Engineer: The target is the iron-sulfur cluster insertion protein ErpA from Actinomycetota.

Target sequence: MITLTDTAAVKVKQLLEAEGATELALRVAVRPGGCSGFSYEMYFDGDVASDDQTLTFGDVRVVVDPASAQLLEGASLDYKDGLQDAGFAINNPNASRTCGCGNSFS

Starting minibinder: SPPPETPEEFEKFMRREAFRFAMFYSNPREGIREFRRMLRRVVRRHPEARAAARRGLRLFKHIYNQ

Predicted structure:
């Protein structure tokens, strides 16, 4: 399953609160596309299918569709707030190749 | 996917774009510059999206603690 680091979970909760959307889940998905064949998506979603993987990290509910869950096995979503290295990133041990941007894999 | 048309659709679009840019750009200064550039292009074509764009920029800056 995918995991969220503590820093990612805290940050996502802060964003949900600022958006007034605390009832929504964080959807993490892998879609066809990108320079290496697959790309990652994340967004707030209220529509949870019966076959979605549902996870909880802190106060954040995370939902992943079955196909994405296979491709995200052992992956982690991290958050950094450094001066020159900030934002969200996915570390996926199943990716043998990544695009130079890190947002696509094969 | 079809382009956004309603205020609600622009709100969803801007939120998704905020996360997409935050995953693509690791440098906050560069990320904010490019996100604003995208917002200006969208609002030029769709002035009705201005409120959604302002809220999207707020979300994007919150991602970087700005």
């Amino acid at each position: 399953m995918i995991t969220l680091t503590d820093t990612a979970a805290v940050k996502v909760k802060q964003l949900l609160e600022a958006e007034g959307a605390t009832e929504l889940a964080l959807r993490v998905a892998v879609r066809p596309g990108g320079c290496s064949g697959f790309s990652y998506e994340m967004y707030f979603d209220g529509d949870v299918a019966s076959d979605d993987q549902t996870l909880t990290f802190g106060d954040v509910r995370v939902v992943v569709d079955p196909a994405s869950a296979q491709l995200l096995e052992g992956a982690s979503l991290d958050y950094k707030d450094g001066l020159q290295d900030a934002g969200f990133a996915i570390n996926n041990p199943n990716a043998s190749r990544t695009c130079g941007c890190g947002n696509s894999f094969s | 996917s079809p382009p956004p048309e309603t205020p609600e659709e622009f709100e969803k679009f801007m939120r998704r774009e905020a996360f997409r840019f935050a995953m693509f750009y690791s440098n906050p200064r560069e990320g904010i510059r490019e996100f604003r550039r995208m917002l200006r292009r969208v609002v030029r074509r769709h002035p009705e999206a201005r409120a959604a764009a302002r809220r999207g920029l707020r979300l994007f800056k919150h991602i970087y603690n700005q």

Analyst: All structures and binding effects here are computed predictions, not measurements.

Engineer: True or false: mutating the binder with Tyr25Leu, Tyr64Trp and Asn65Met changes binding very little.

Analyst: False; predicted binding deteriorates sharply. Trp64 adds contact with target Asp85, but Leu25 has no stable partner, and Met65 lacks the amide through which Asn65 can bond to target Lys11 and Tyr79, retaining only a backbone bond to Lys11. Binder Arg15 and Ser26 also lose their bonds to target Glu19 and Ala86. Those polar losses may explain the drop, though no one mutation can be blamed.

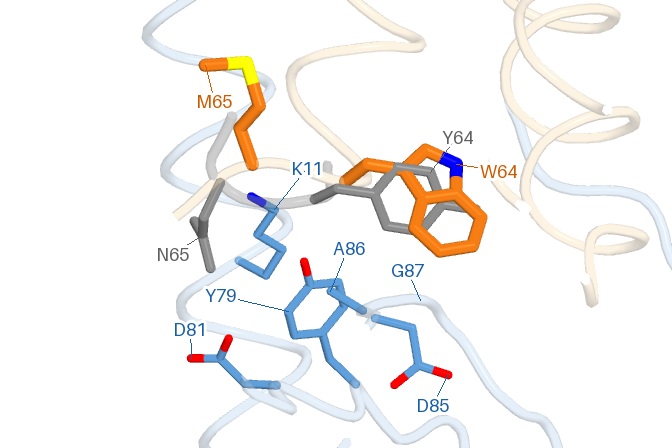
Tyr64Trp and Asn65Met near target Lys11, Tyr79, Asp85 and Ala86, with old side chains gray, new ones orange and target residues blue. These views use one predicted model apiece and draw its polar contacts as dashes; the text counts only contacts that most of the models share.

Engineer: Suppose Asn27His and Leu59Lys were present. Would the starting design become a poorer binder?

Analyst: Yes, a much poorer one in the prediction. Originally, Asn27 only grazes target Gln84, while Leu59 rests against target Leu15 and Glu19. The variant cannot be placed reliably, so its contacts are unknown. A charge beside nonpolar Leu15 may be costly even with a glutamate nearby, but His27 could also contribute.

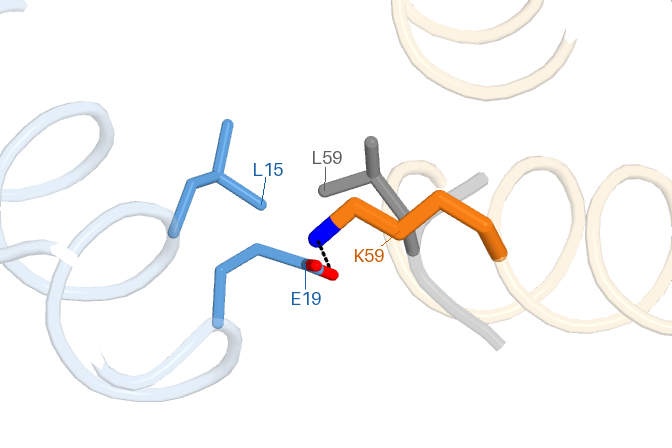
Leu59Lys with target Leu15 and Glu19.

Engineer: Does the variant with Ser26Ala and His62Arg hold on to the target more tightly?

Analyst: Seemingly not; its modelled grip stays similar. Arg62 keeps the backbone hydrogen bond to target Lys11 and leans on Ala18 instead of Leu15. Ala26 loses the backbone bond to target Ala86, while binder Lys12 gains a salt bridge to target Asp47. Gains and losses may cancel, and the start remains the running best.

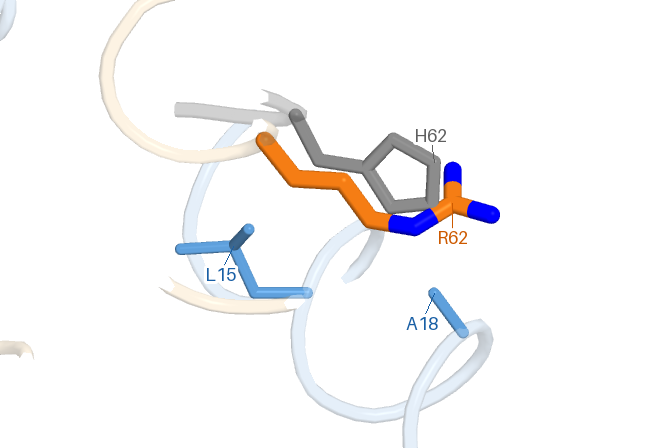
His62Arg with target Leu15 and Ala18.

Engineer: Is the variant with Phe24Leu, Ser26Phe and Ile63Phe predicted to be the better binder?

Analyst: No, predicted far worse, with no dependable bound arrangement. In the running best, Phe24 touches target Cys101, Ser26 bonds to target Ala86, and Ile63 fits against target Leu15 and Phe88. Aromatic rings at 26 or 63 might crowd these close approaches.

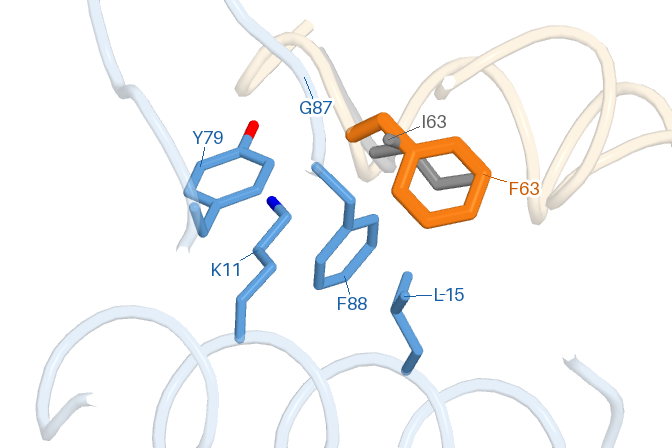
Ile63Phe with target Lys11, Leu15, Tyr79 and Phe88.

Engineer: True or false: compared with the running best, Phe19Trp plus Arg55Tyr changes binding very little.

Analyst: False; computed binding falls steeply. Phe19, on the binder's first helix, sits among target Leu15, Met42, Phe44 and Phe88, whereas Arg55 just brushes target Glu19. I suspect tryptophan is too large for that hydrophobic pocket, but the variant's placement is uncertain and the two mutations cannot be separated.

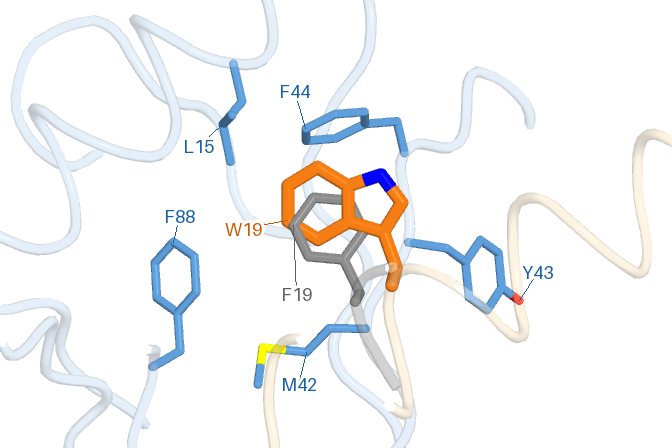
Phe19Trp with target Leu15, Met42, Phe44 and Phe88.

Engineer: Suppose Leu59Val were present alone. Would this be a poorer binder?

Analyst: Yes, it is predicted to be poorer. This third-helix position still touches target Glu19 but no longer reaches Leu15, suggesting that valine is too short. Binder Asn65 also loses its bond to target Tyr79, and a new salt bridge from binder Arg58 to Glu19 apparently fails to compensate.

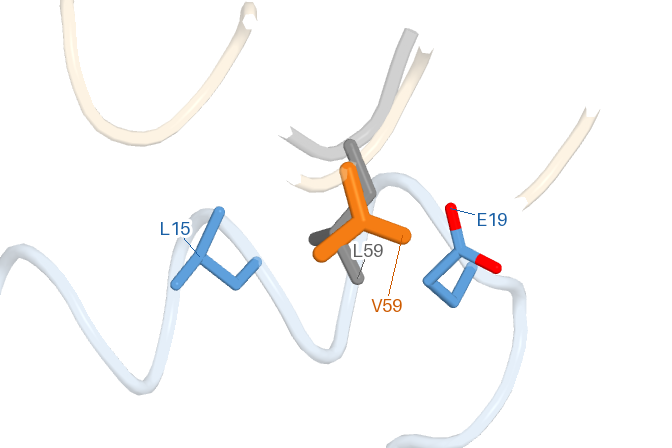
Leu59Val with target Leu15 and Glu19.

Engineer: Does the Arg16Val variant hold on more tightly?

Analyst: Seemingly not; its predicted grip loosens. Arg16, on the first helix, lies against target Tyr43. Valine keeps that contact and adds target Glu41, which also gains a salt bridge with binder Arg20. Binder Pro28 does slip off target Ala86, but the contacts do not clearly explain the decline.

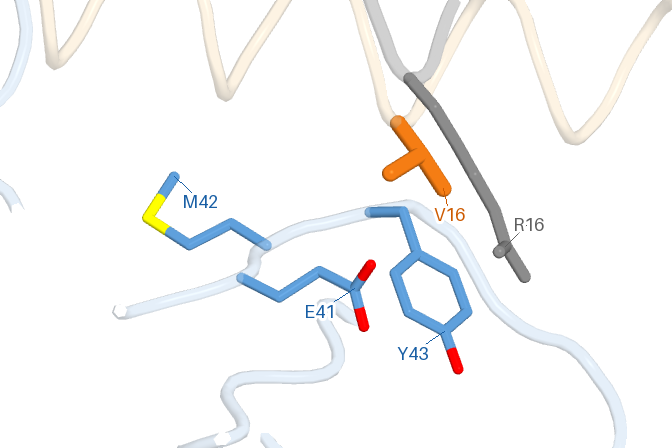
Arg16Val with target Glu41, Met42 and Tyr43.

Engineer: Is the Met23Arg variant predicted to be the better binder here?

Analyst: No, predicted much worse. Met23 extends from the first helix into a largely hydrophobic patch formed by target Tyr40, Met42, Phe88, Ile90 and Asn103. With arginine, no convincing complex emerges. Burying a charge there would probably strip away its water without offering an acidic partner in return.

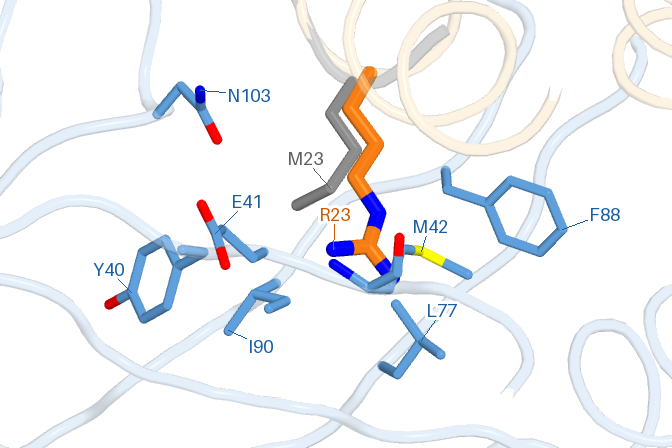
Met23Arg overlaid on the earlier design's pose, with target Tyr40, Met42, Phe88 and Ile90.

Engineer: True or false: Ala22Trp, Tyr25Trp and Ser26His together change binding very little.

Analyst: False; binding is expected to deteriorate greatly. Binder Ala22 and Tyr25 make only glancing contact around target Ala86, and binder Ser26 pairs with its backbone. Three larger side chains may hold the binder away from that target loop, although the variant's position is too uncertain to confirm it.

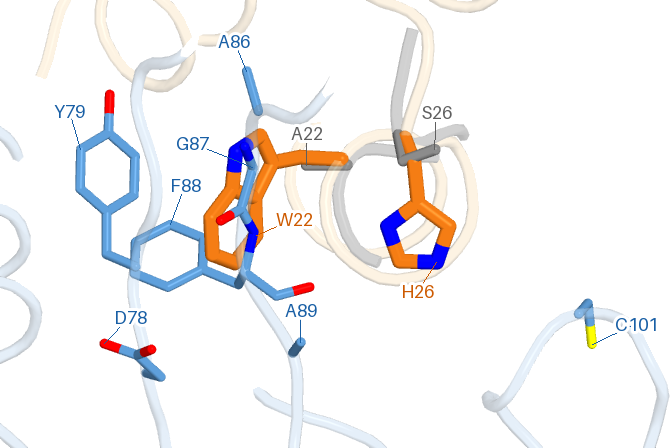
Ala22Trp and Ser26His overlaid on the earlier design's pose, with target Ala86, Gly87 and Phe88.

Engineer: Suppose Phe24Leu were present by itself. Would binding be poorer?

Analyst: No, it is predicted to be about as good as before. The ring's packing against target Cys101 gives way to faint contact with Cys101 and Asn103, so it seems dispensable. That points toward Ser26Phe, Ile63Phe or the combination as the trouble in the earlier variant containing Phe24Leu.

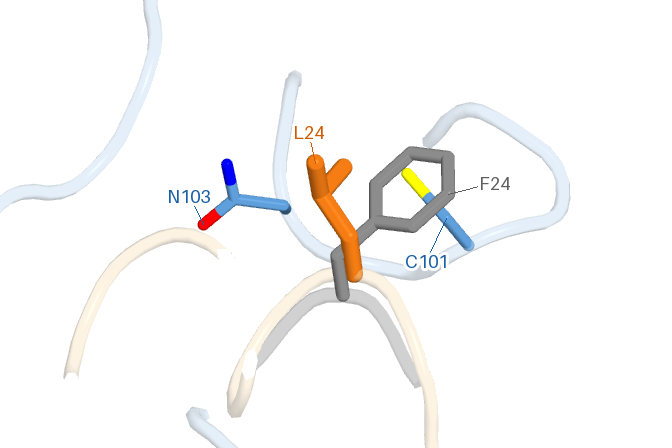
Phe24Leu with target Cys101 and Asn103.

Engineer: Does the Phe24Met variant hold the target more tightly?

Analyst: Seemingly not; its computed grip stays similar. Methionine leaves target Cys101 and finds no lasting partner, again suggesting that hydrophobic packing from this position at the end of the first helix adds little.

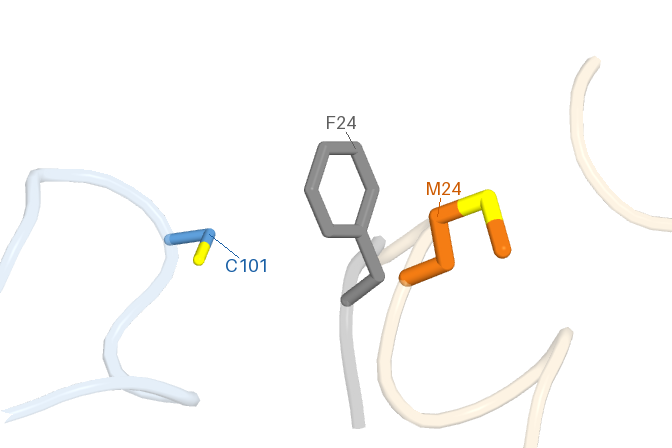
Phe24Met with target Cys101.

Engineer: Is the Leu59Tyr variant predicted to bind better?

Analyst: No, predicted far worse. Tyrosine hydrogen-bonds to target Glu19 but loses Leu15, and the binder shifts. Some new contacts form, yet binder Phe19 parts from target Phe88 and binder Met23 from target Ile90. The ring seems too bulky here, and like valine it gives up the contact with Leu15.

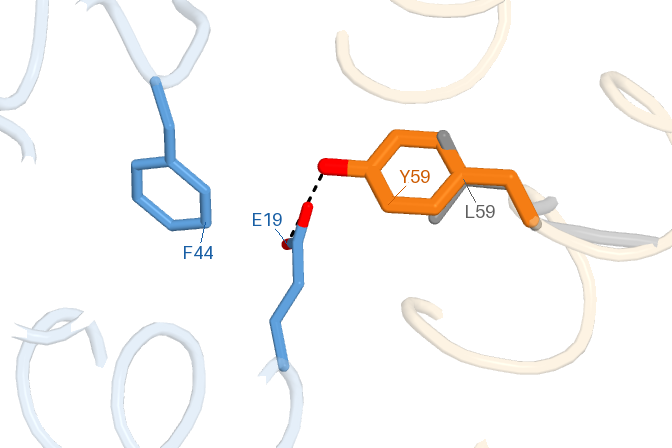
Leu59Tyr with target Glu19 and Phe44, the old binder overlaid on the variant's pose.

Engineer: True or false: compared with the running best, Phe24Glu changes binding very little.

Analyst: False; predicted binding improves, and this variant becomes the running best. Glutamate merely skims target Cys101, where phenylalanine packs, so its contacts do not explain the gain. Since leucine and methionine make little difference, this peripheral position may simply suit a charged, well-hydrated side chain.

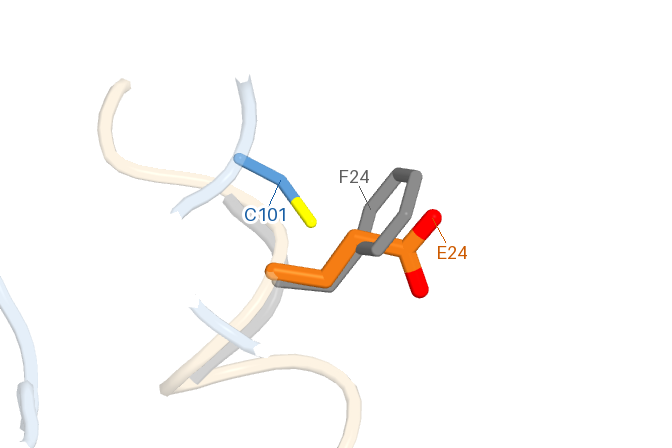
Phe24Glu with target Cys101.

Engineer: Suppose Arg16Lys and Ile63Gln were added to that design. Would it become a poorer binder?

Analyst: Yes, a far poorer one as modelled. Lys16 keeps target Tyr43 and gains a salt bridge to Glu41, while Gln63 retains isoleucine's contacts with target Leu15, Phe88 and Tyr79. The cost may lie in pressing a polar amide against hydrophobic side chains, though neither mutation is seen alone.

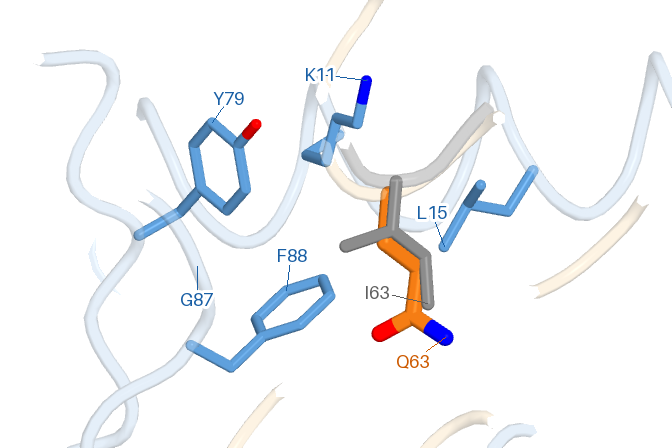
Ile63Gln with target Leu15, Tyr79 and Phe88.

Engineer: Does the Met23Thr variant hold on more tightly?

Analyst: Seemingly not; its predicted grip loosens greatly. In the running best, Met23 touches target Tyr40, Glu41, Met42, Phe88 and Asn103. Threonine offers only a hydrogen bond to Asn103. Together with the arginine result, this suggests the site needs both reach and nonpolar character.

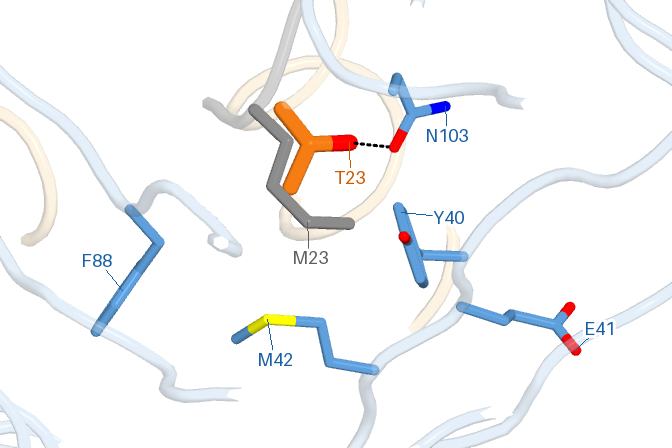
Met23Thr with target Tyr40, Met42, Phe88 and Asn103.

Engineer: Is the variant with Ala22Val and Asn65Tyr predicted to be the better binder?

Analyst: No, predicted much worse. In the running best, Ala22 shares a backbone hydrogen bond with target Phe88, and Asn65 bonds to target Lys11 and Asp81. Neither replacement maintains contact, and binder Ser26 loses its bond to target Ala86. Added bulk at either position could disrupt these bonds, which depend on close geometry.

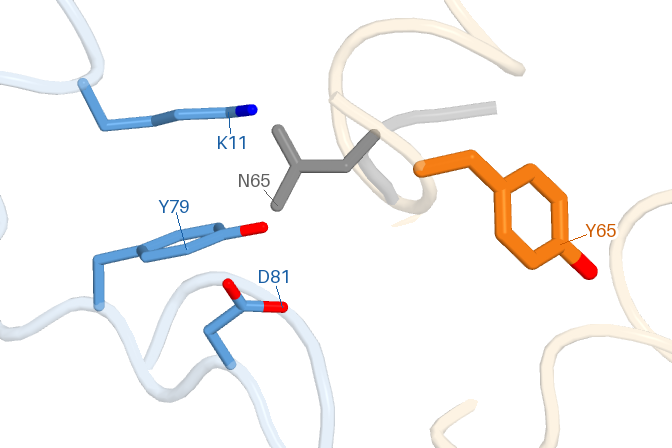
Asn65Tyr with target Lys11, Tyr79 and Asp81.

Engineer: True or false: Arg16Thr changes binding very little.

Analyst: True, according to the prediction, and Arg16 stays. Threonine rests on target Glu41 instead of Tyr43, which binder Lys12 now touches. Valine makes similar contacts yet fares worse, albeit in the design with Phe24, so no simple rule emerges for this position.

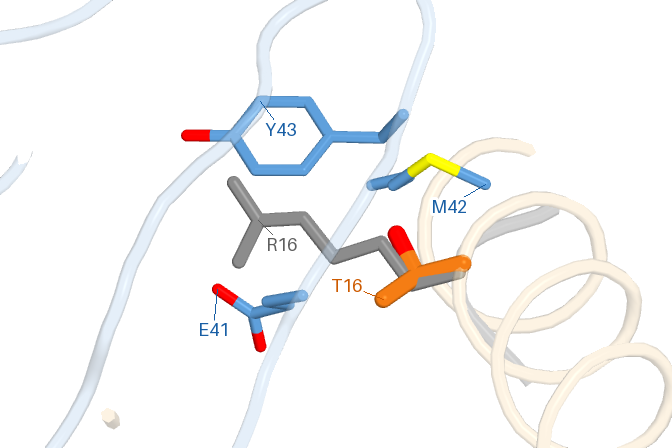
Arg16Thr with target Glu41, Met42 and Tyr43.

Engineer: Suppose Arg15Trp and Leu39Ala were present. Would this become a poorer binder?

Analyst: No, a better one by prediction, and both join Phe24Glu in the running best. Trp15, on the first helix, trades arginine's salt bridge with target Glu19 for a hydrogen bond and spreads over target Leu24, Tyr43 and Phe44. Binder Lys12 also gains a salt bridge to target Asp45. The broader packing is a plausible cause, but Ala39, on the second helix and out of contact like the leucine it replaces, could help indirectly.

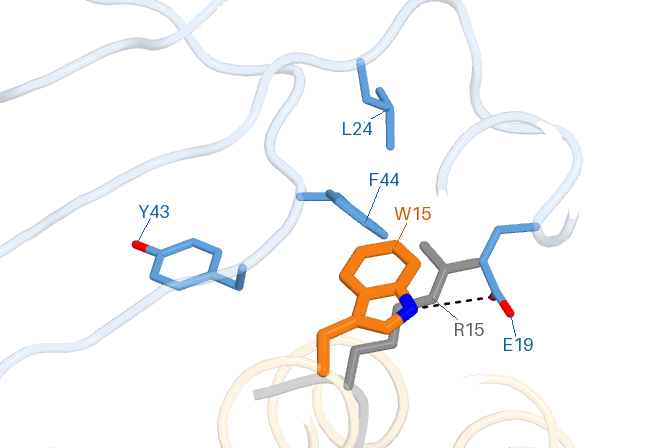
Arg15Trp with target Glu19, Leu24, Tyr43 and Phe44.

Engineer: Does the variant with Phe10Trp, Glu11Leu and Phe60Leu hold on more tightly?

Analyst: Seemingly yes; predicted binding improves, and all three are kept. None of the new side chains touches the target consistently. Replacing Glu11 removes a negative charge near target Glu19, which now forms a salt bridge with binder Arg55. Relieved repulsion may help, although binder Glu8 now approaches the like-charged target Asp47, and the other two mutations could act through the binder's own packing.

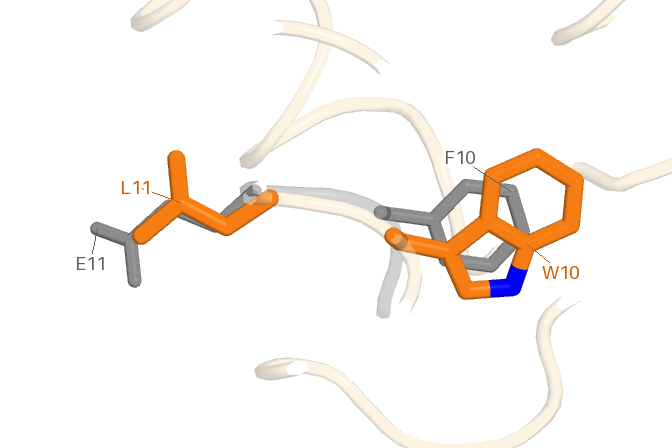
Glu11Leu and Phe10Trp, with no target residue near enough to be drawn.

Engineer: Which design is best overall?

Analyst: That last variant, which is predicted to bind far better than the start. It carries Phe10Trp, Glu11Leu, Arg15Trp, Phe24Glu, Leu39Ala and Phe60Leu.

Final sequence: SPPPETPEEWLKFMWREAFRFAMEYSNPREGIREFRRMARRVVRRHPEARAAARRGLRLLKHIYNQ

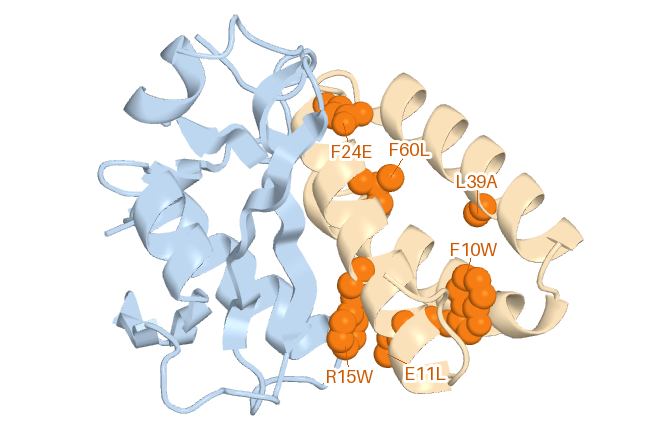
The final complex, with the target pale blue, the binder pale orange and side chains that differ from the start as orange spheres.

Engineer: What does this target want from a binder?

Analyst: The predictions favor a closely fitted hydrophobic center. On the first helix, binder Phe19 sits among target Leu15, Met42, Phe44 and Phe88, and binder Met23 reaches target Tyr40, Met42, Phe88 and Ile90. From the third helix, the medium-sized aliphatic Leu59 and Ile63 cover target Leu15. A broad aromatic at binder position 15 appears to extend this packing to target Leu24 and Tyr43.

Around that center, they favor small residues at binder positions 22 and 26, whose backbones pair with target Phe88 and Ala86, an amide at 65 for target Lys11 and Tyr79, and glutamate at 24. The best design also meets target Glu19 with binder Arg55 and Arg58, and target Asp45 and Asp47 with binder Lys12.

The clearest things to avoid in the binder are a charged or short polar residue at 23 and a shorter or much bulkier one at 59, with valine at 16 also disfavored. Combined mutations suggest, less certainly, avoiding extra bulk at 19, 22, 26, 63 and 65, polarity at 63, and an acid near target Glu19. In these predictions, a new hydrogen bond or salt bridge does not repay the hydrophobic packing lost by replacing Met23 or Leu59.